Target, shikimate kinase from a Clostridiaceae bacterium: MATGVKGTGNIILIGMPGSGKSTVGPLLARRTGKGFVDTDEIIRSAEGRDLSEIVRSEGHVRFLELQERIITSMGFRDHVIATGGGVVKSDGLMRFFRQIGTIIYLDEDPSTLEQRLAPGRRLARPEGQTFMAVYEDRKPLYFRYADHVIDCRGKTVDEIVTEITEILDDE

Starting nanobody binder, numbered sequentially along its chain: QVQLVESGGGLVQPRGSLRLSCAASGFTFSYYSISWYRQAPGKEREMVSTIVVSIGLPNYSDSVKGRFTISRDNAKNTVYLHMNSLKPEDTAVYYCNASNLPDDPWGQGTQVTVSS

The two are predicted to dock like this:
Amino acid sequence: MATGVKGTGNIILIGMPGSGKSTVGPLLARRTGKGFVDTDEIIRSAEGRDLSEIVRSEGHVRFLELQERIITSMGFRDHVIATGGGVVKSDGLMRFFRQIGTIIYLDEDPSTLEQRLAPGRRLARPEGQTFMAVYEDRKPLYFRYADHVIDCRGKTVDEIVTEITEILDDE
Amino acid sequence: QVQLVESGGGLVQPRGSLRLSCAASGFTFSYYSISWYRQAPGKEREMVSTIVVSIGLPNYSDSVKGRFTISRDNAKNTVYLHMNSLKPEDTAVYYCNASNLPDDPWGQGTQVTVSS
């Protein structure tokens, strides 16, 4: 039984939108011989709707519940899993990720994160909440759940992937 | 050059079957969701089916559930749409598309015509 055992071969990437999960993830998957999946794509496929539409019509709390239900129903083995920036708001989902793999936080400077975001690519947030307010709210949760933290400032995707593989090889 | 090329369309009788192919080149398609869309004359393009390729998770619109099956062949970098029990309402140009490709290109598609 693999439940409760780290190392079913998965690597879970967490971090703010713009932290490079969708650029780091595929390269890391290639270098480790793993598959790659983005949890937002899984949800979009399962629901047949854009995630922004789900949040708009059903609200943020319902979205978190839906996300947890869908993702925890799946079996992952030997995948790099890129996650939405808000997954850390779901303790049940984060406990699931810890059971199936190693959680890596891609920690990036908030000004760099904001520059990388296209205006239409942000998930819905409470009106009036700044990017920095979201960042400060989530940062303690990323640190709480991560098995390892990667300082991404000033590093290329290749350097970040190399660092991750070195950390995982030492385990 | 990143490309998705649709093929396999044609003229078919009602209740007939066709298999469409979406062949990818220039990228590793197993890192993406691949979707089939269709556009009938005078109508908006609508999603028909999608698959999260790396884990083989399919989904279908209500109008095709039970009649269409999406599948993948990772060795051939190809996604298939097997269409059974075809109806005149399925007449459309069918397109495939990959999520998160930088340019999000749409090709010429493949015509499916179900005779009435």

All structures and binding effects described here are computed predictions, and none has been measured.

## Mutant 1: S33N

Problem: Is the binder predicted to bind worse after S33N, in CDR1, than the starting design does?

Solution: Yes, it is predicted to bind worse. Asparagine replaces a small hydroxyl side chain with a larger amide. Neither version settles into a reliable pose, so there are no contacts to explain the difference. The starting design stays.

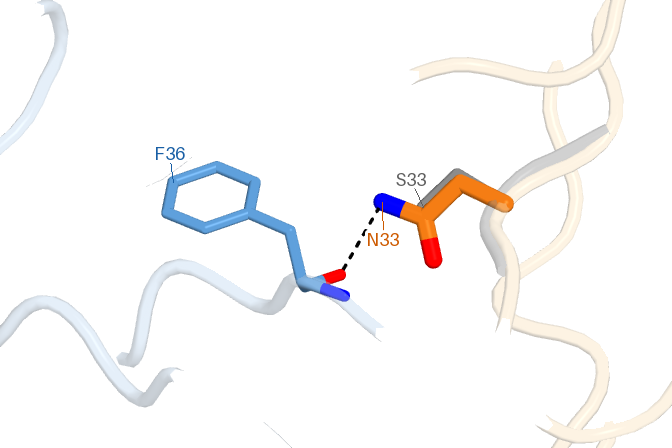
S33N near target F36, with the old binder laid onto the new pose, the old side chain gray, the new one orange and target residues blue. In every panel, a dashed line is a polar contact in that particular model; some don't hold up in repeat predictions, and the text doesn't count them.

## Mutant 2: S99R

Problem: Is S99R, in CDR3, likely to strengthen binding?

Solution: Yes, the predicted gain is large. Where the serine version had no dependable pose, R99 lies against E41 and R44 on a target helix and forms a salt bridge with E41. Arginine's reach and positive charge probably anchor the binder to this glutamate, outweighing any repulsion from the nearby R44. This mutant becomes the best design so far.

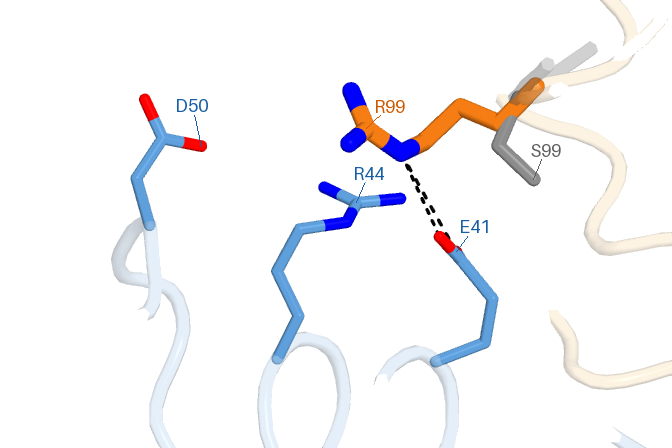
S99R with target E41, R44 and D50.

## Mutant 3: Y31R+N100F

Problem: Is the Y31R+N100F mutant predicted to be worse at binding the target than the best design so far?

Solution: Yes, far worse, and its pose becomes uncertain. In CDR1, Y31 had packed against target P26, A29, G35 and F36 and hydrogen-bonded to the backbone of R30 and K34. In CDR3, N100 had hydrogen-bonded to target E41. Arginine puts a charge on a largely nonpolar patch, and phenylalanine cannot replace the amide's bond. Either could be responsible, and both are dropped.

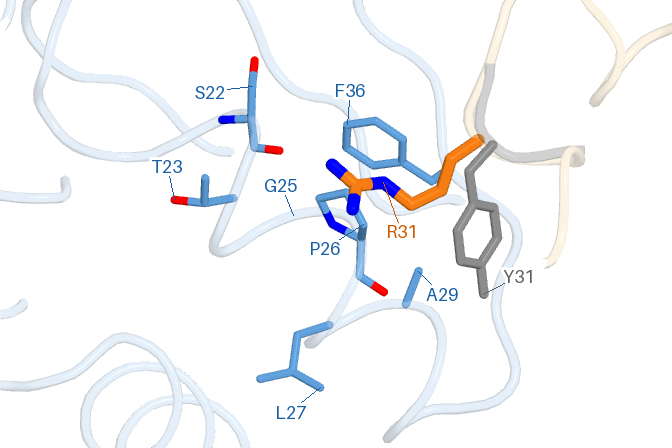
Y31R laid onto the earlier design's pose, with target S22, T23, G25, P26, L27, A29 and F36.

## Mutant 4: N59H+R99Y

Problem: Does N59H+R99Y improve predicted binding to the target?

Solution: No, it makes predicted binding much worse, with no reliable pose. N59, in CDR2, had rested on target S45 and hydrogen-bonded to its backbone, an arrangement a histidine ring may not reproduce. Tyrosine at binder position 99 cannot form the salt bridge to target E41. That loss is a plausible cause, but the mutations are not tested apart. Neither is kept.

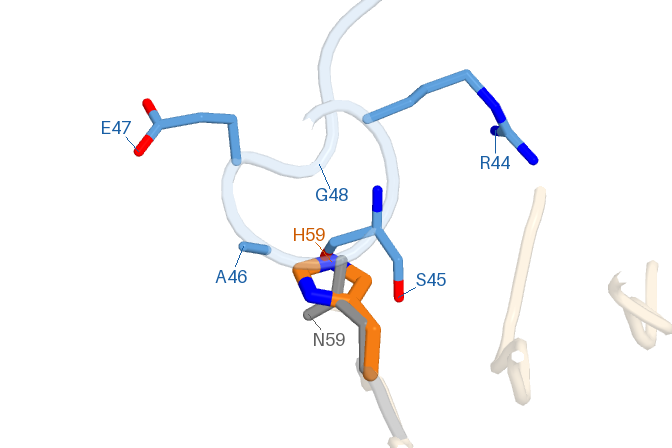
N59H laid onto the earlier design's pose, with target R44, S45, A46, E47 and G48.

## Mutant 5: Y31G

Problem: Is Y31G an upgrade?

Solution: No, it is a large predicted downgrade, and the model can no longer place the binder with confidence. Glycine removes the side chain that spanned target P26 and A29 on a helix and G35 and F36 on a strand, and it also makes the backbone more flexible. As a lone mutation, it suggests that the interface depends heavily on Y31, which stays.

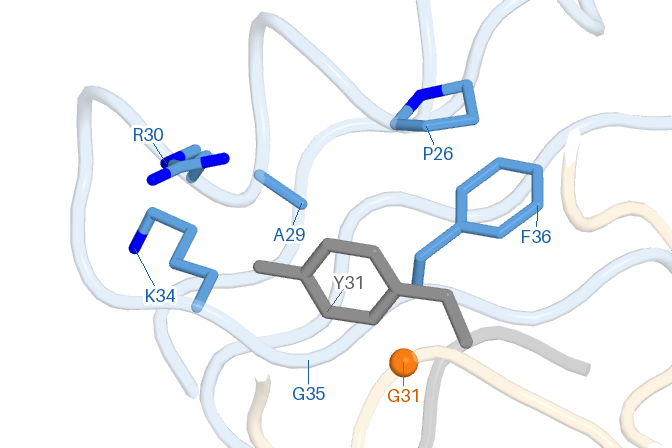
Y31G with target P26, A29, R30, K34, G35 and F36.

## Mutant 6: S33T+P58T

Problem: Is the binder predicted to bind worse after S33T+P58T than the best design so far does?

Solution: No, it is predicted to bind better. In CDR1, T33 keeps the hydroxyl and the hydrogen bond that S33 made to target E41. In CDR2, P58 only grazed target S45, and T58 has no lasting target contact. No new contact explains the gain. A subtle change in loop shape is possible, but neither mutation can take the credit alone. Both are carried forward with S99R.

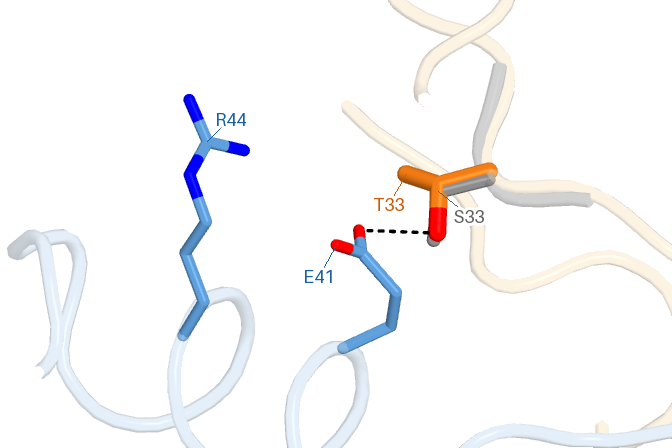
S33T with target E41 and R44.

## Mutant 7: L101A

Problem: Is L101A, in CDR3, likely to strengthen binding?

Solution: Yes, the prediction improves. Neither leucine nor alanine touches the target consistently, so contacts do not account for it. The smaller side chain may help the loop position its neighbors R99 and N100 against target E41. L101A joins the best design so far.

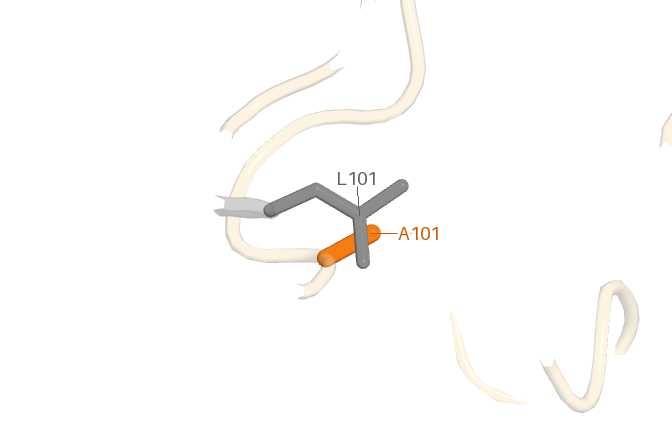
L101A, with no target residue close enough to be drawn.

## Mutant 8: I55K

Problem: Is the I55K mutant predicted to be worse at binding the target than the best design so far?

Solution: Yes, far worse, with no trustworthy pose. I55, in CDR2, had packed against target I42 on a helix and H79 on a strand. Lysine replaces a branched hydrocarbon with a long, charged chain, which is probably costly to shield from water there. I55 is retained.

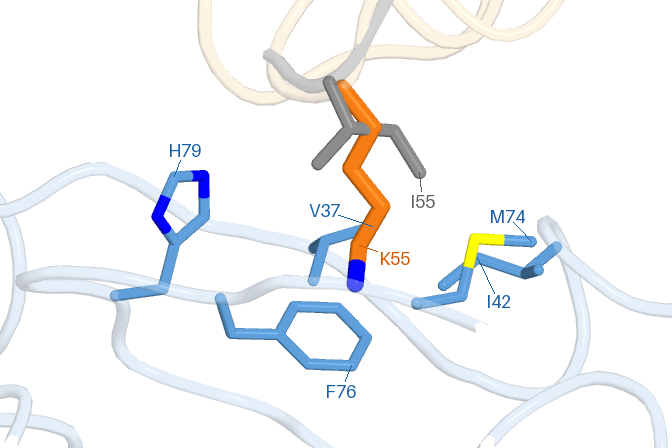
I55K laid onto the earlier design's pose, with target V37, I42, M74, F76 and H79.

## Mutant 9: Y31F

Problem: Does Y31F improve predicted binding to the target?

Solution: No, it is roughly neutral. F31 covers the same target residues as Y31 does in the best design so far: P26, A29, R30, G35 and F36. Without the hydroxyl, it loses the hydrogen bonds to the backbone of target R30 and K34. The ring's packing therefore seems to supply most of this position's value. With no gain, Y31 stays.

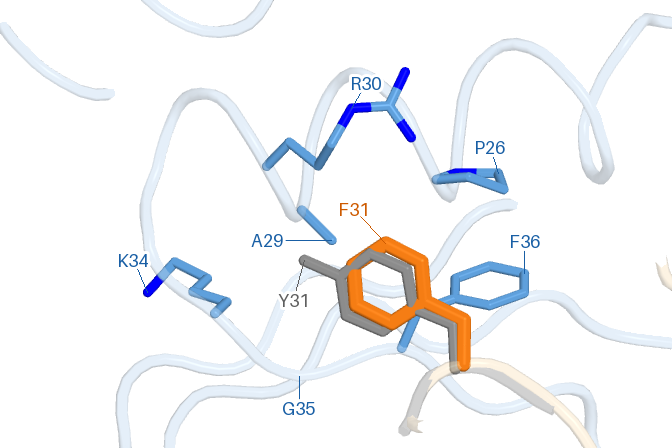
Y31F with target P26, A29, R30, K34, G35 and F36.

## Mutant 10: Y31E

Problem: Is Y31E an upgrade?

Solution: No, it is a large predicted downgrade. E31 gains a salt bridge with target R30, but of tyrosine's packing it keeps only the contact with F36. The backbone hydrogen bonds disappear, as does the one from binder S54 to the backbone of target F36. A salt bridge apparently cannot repay the lost ring and the disturbance nearby. The mutation is discarded.

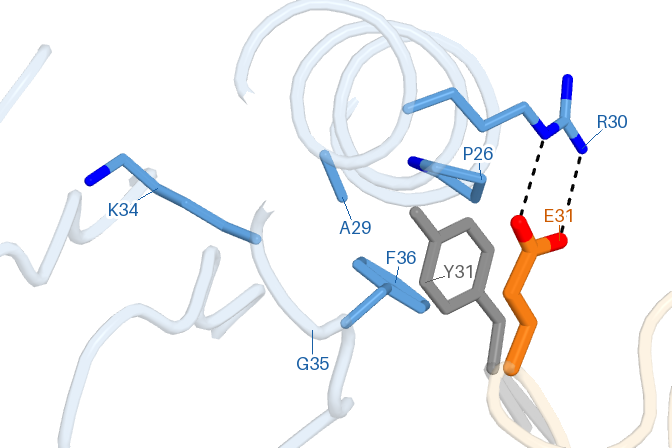
Y31E with target P26, A29, R30, K34, G35 and F36.

## Mutant 11: S54R

Problem: Is the binder predicted to bind worse after S54R, in CDR2, than the best design so far does?

Solution: Yes, much worse, and no clear pose remains. S54 had hydrogen-bonded to target H79 and to the backbone of F36, both on strands. Serine makes such bonds at close range, so the site probably cannot accommodate arginine's length and charge. S54 stays.

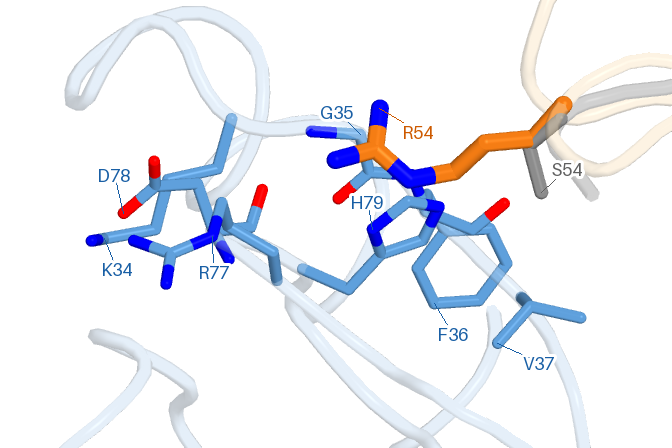
S54R laid onto the earlier design's pose, with target K34, G35, F36, V37, R77, D78 and H79.

## Mutant 12: Y31L

Problem: Is Y31L likely to strengthen binding?

Solution: No, it is predicted to weaken it greatly. L31 still packs against target P26, R30 and F36, but it misses A29 and G35 and lacks tyrosine's hydrogen bonds. Phenylalanine did without those bonds, so the likelier problem is shape: a shorter, branched side chain cannot cover the patch as a flat ring does. Y31 is kept.

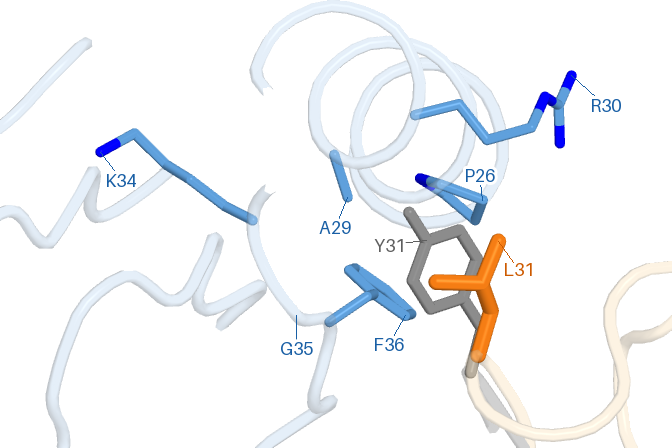
Y31L with target P26, A29, R30, K34, G35 and F36.

## Mutant 13: Y31D

Problem: Is the Y31D mutant predicted to be worse at binding the target than the best design so far?

Solution: Yes, it is worse. Of tyrosine's contacts, D31 retains only the packing on target F36, and binder S54 again loses its bond to the F36 backbone. This fits a preference for an aromatic ring, though the contacts do not explain why the drop is milder than with glutamate or leucine. The mutation is not adopted.

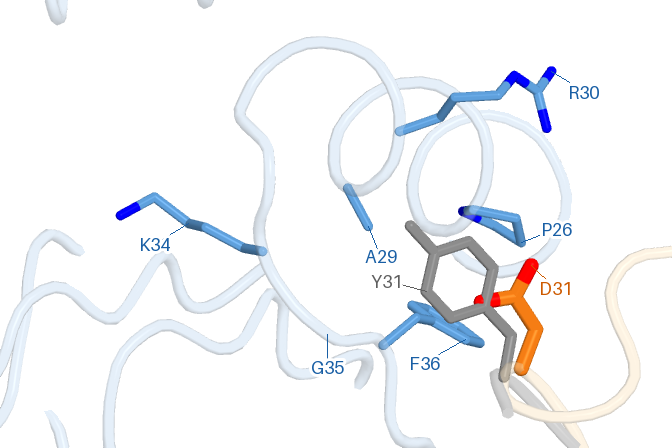
Y31D with target P26, A29, R30, K34, G35 and F36.

## Mutant 14: T28I

Problem: Does T28I, in CDR1, improve predicted binding to the target?

Solution: No, it changes little. T28 only brushes target R30, whereas I28 packs against it. Extra contact with a flexible, charged side chain at the edge of the interface is probably worth little. T28 remains.

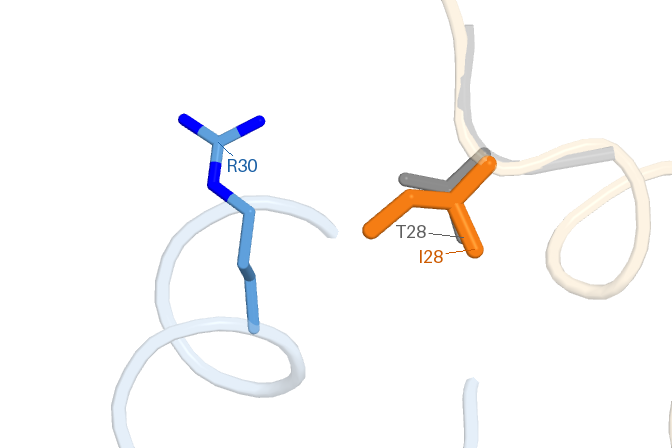
T28I with target R30.

## Mutant 15: S54T

Problem: Is S54T an upgrade?

Solution: No, it is more of a predicted sidegrade. T54 keeps the hydrogen bond to target H79 and adds packing against V37 and H79, but loses the bond to the F36 backbone. These changes appear to cancel. Together with S54R, this suggests room for an extra methyl group but not for a long, charged chain. S54 is retained.

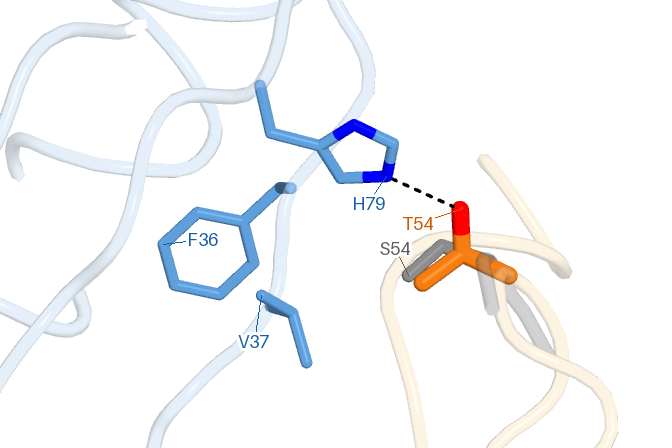
S54T with target F36, V37 and H79.

## Mutant 16: Y32D+I55L

Problem: Is the binder predicted to bind worse after Y32D+I55L than the best design so far does?

Solution: Yes, far worse, with no dependable pose. Y32, in CDR1, had only lightly touched target P26, but trading its ring for a charge could unsettle the loop that carries Y31. Leucine at binder position 55 stays hydrophobic but branches differently, which could spoil the fit against target I42 and H79. The two effects cannot be separated, and neither mutation is kept.

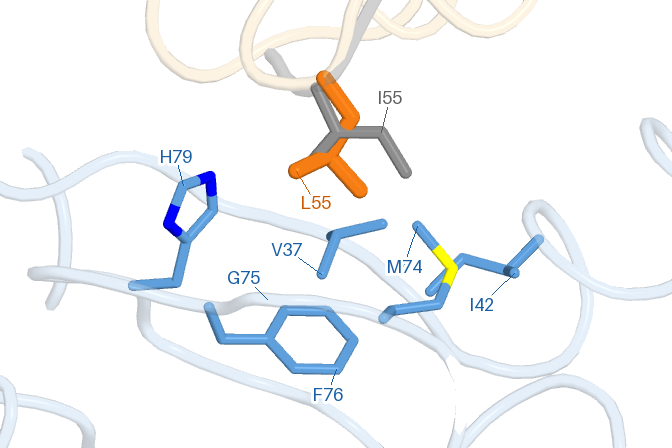
I55L laid onto the earlier design's pose, with target V37, I42, M74, G75, F76 and H79.

## The best design and what the target favors

The best design overall is mutant 7, carrying S33T+P58T+S99R+L101A: QVQLVESGGGLVQPRGSLRLSCAASGFTFSYYTISWYRQAPGKEREMVSTIVVSIGLTNYSDSVKGRFTISRDNAKNTVYLHMNSLKPEDTAVYYCNARNAPDDPWGQGTQVTVSS

It is predicted to bind far better than the starting design, and its modelled interface is confident.

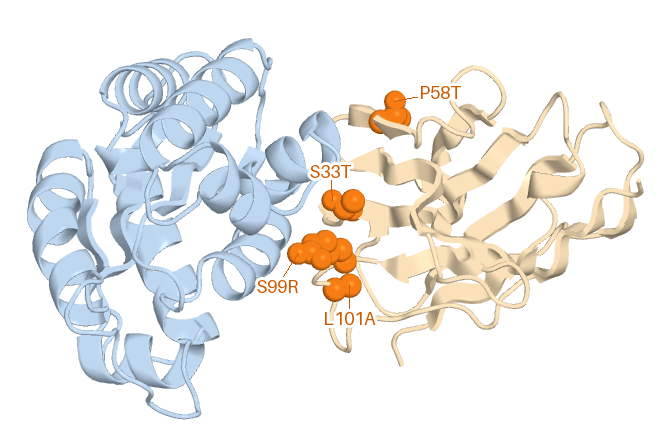
The final complex, with the target pale blue, the binder pale orange and the side chains that differ from the start as orange spheres.

The predictions favor a binder that pairs polar contacts around target E41 with close packing on the neighboring nonpolar surfaces. Binder R99 supplies the salt bridge to E41 and gives the largest gain, while T33 and N100 add hydrogen bonds to the same glutamate. Further along that helix, binder T50 and N59 hydrogen-bond to target S45, although neither is tested alone.

At binder position 31, the predictions favor an aromatic ring, tyrosine or phenylalanine, across target P26, A29, R30, G35 and F36. Position 54 suits a small hydroxyl side chain, serine or threonine, that can bond to target H79. Hydrophobic I55 and L57 cover target I42, with I55 also reaching H79 and L57 reaching M74. Alanine at binder position 101 and the threonine pair at 33 and 58 are favored too, for reasons the contacts do not reveal.

The predictions argue against glycine, leucine or an acidic residue at binder position 31, arginine at 54 and lysine at 55. Charge appears to help where it meets a partner, as at target E41, but not where it displaces a closely fitting ring or hydrocarbon side chain.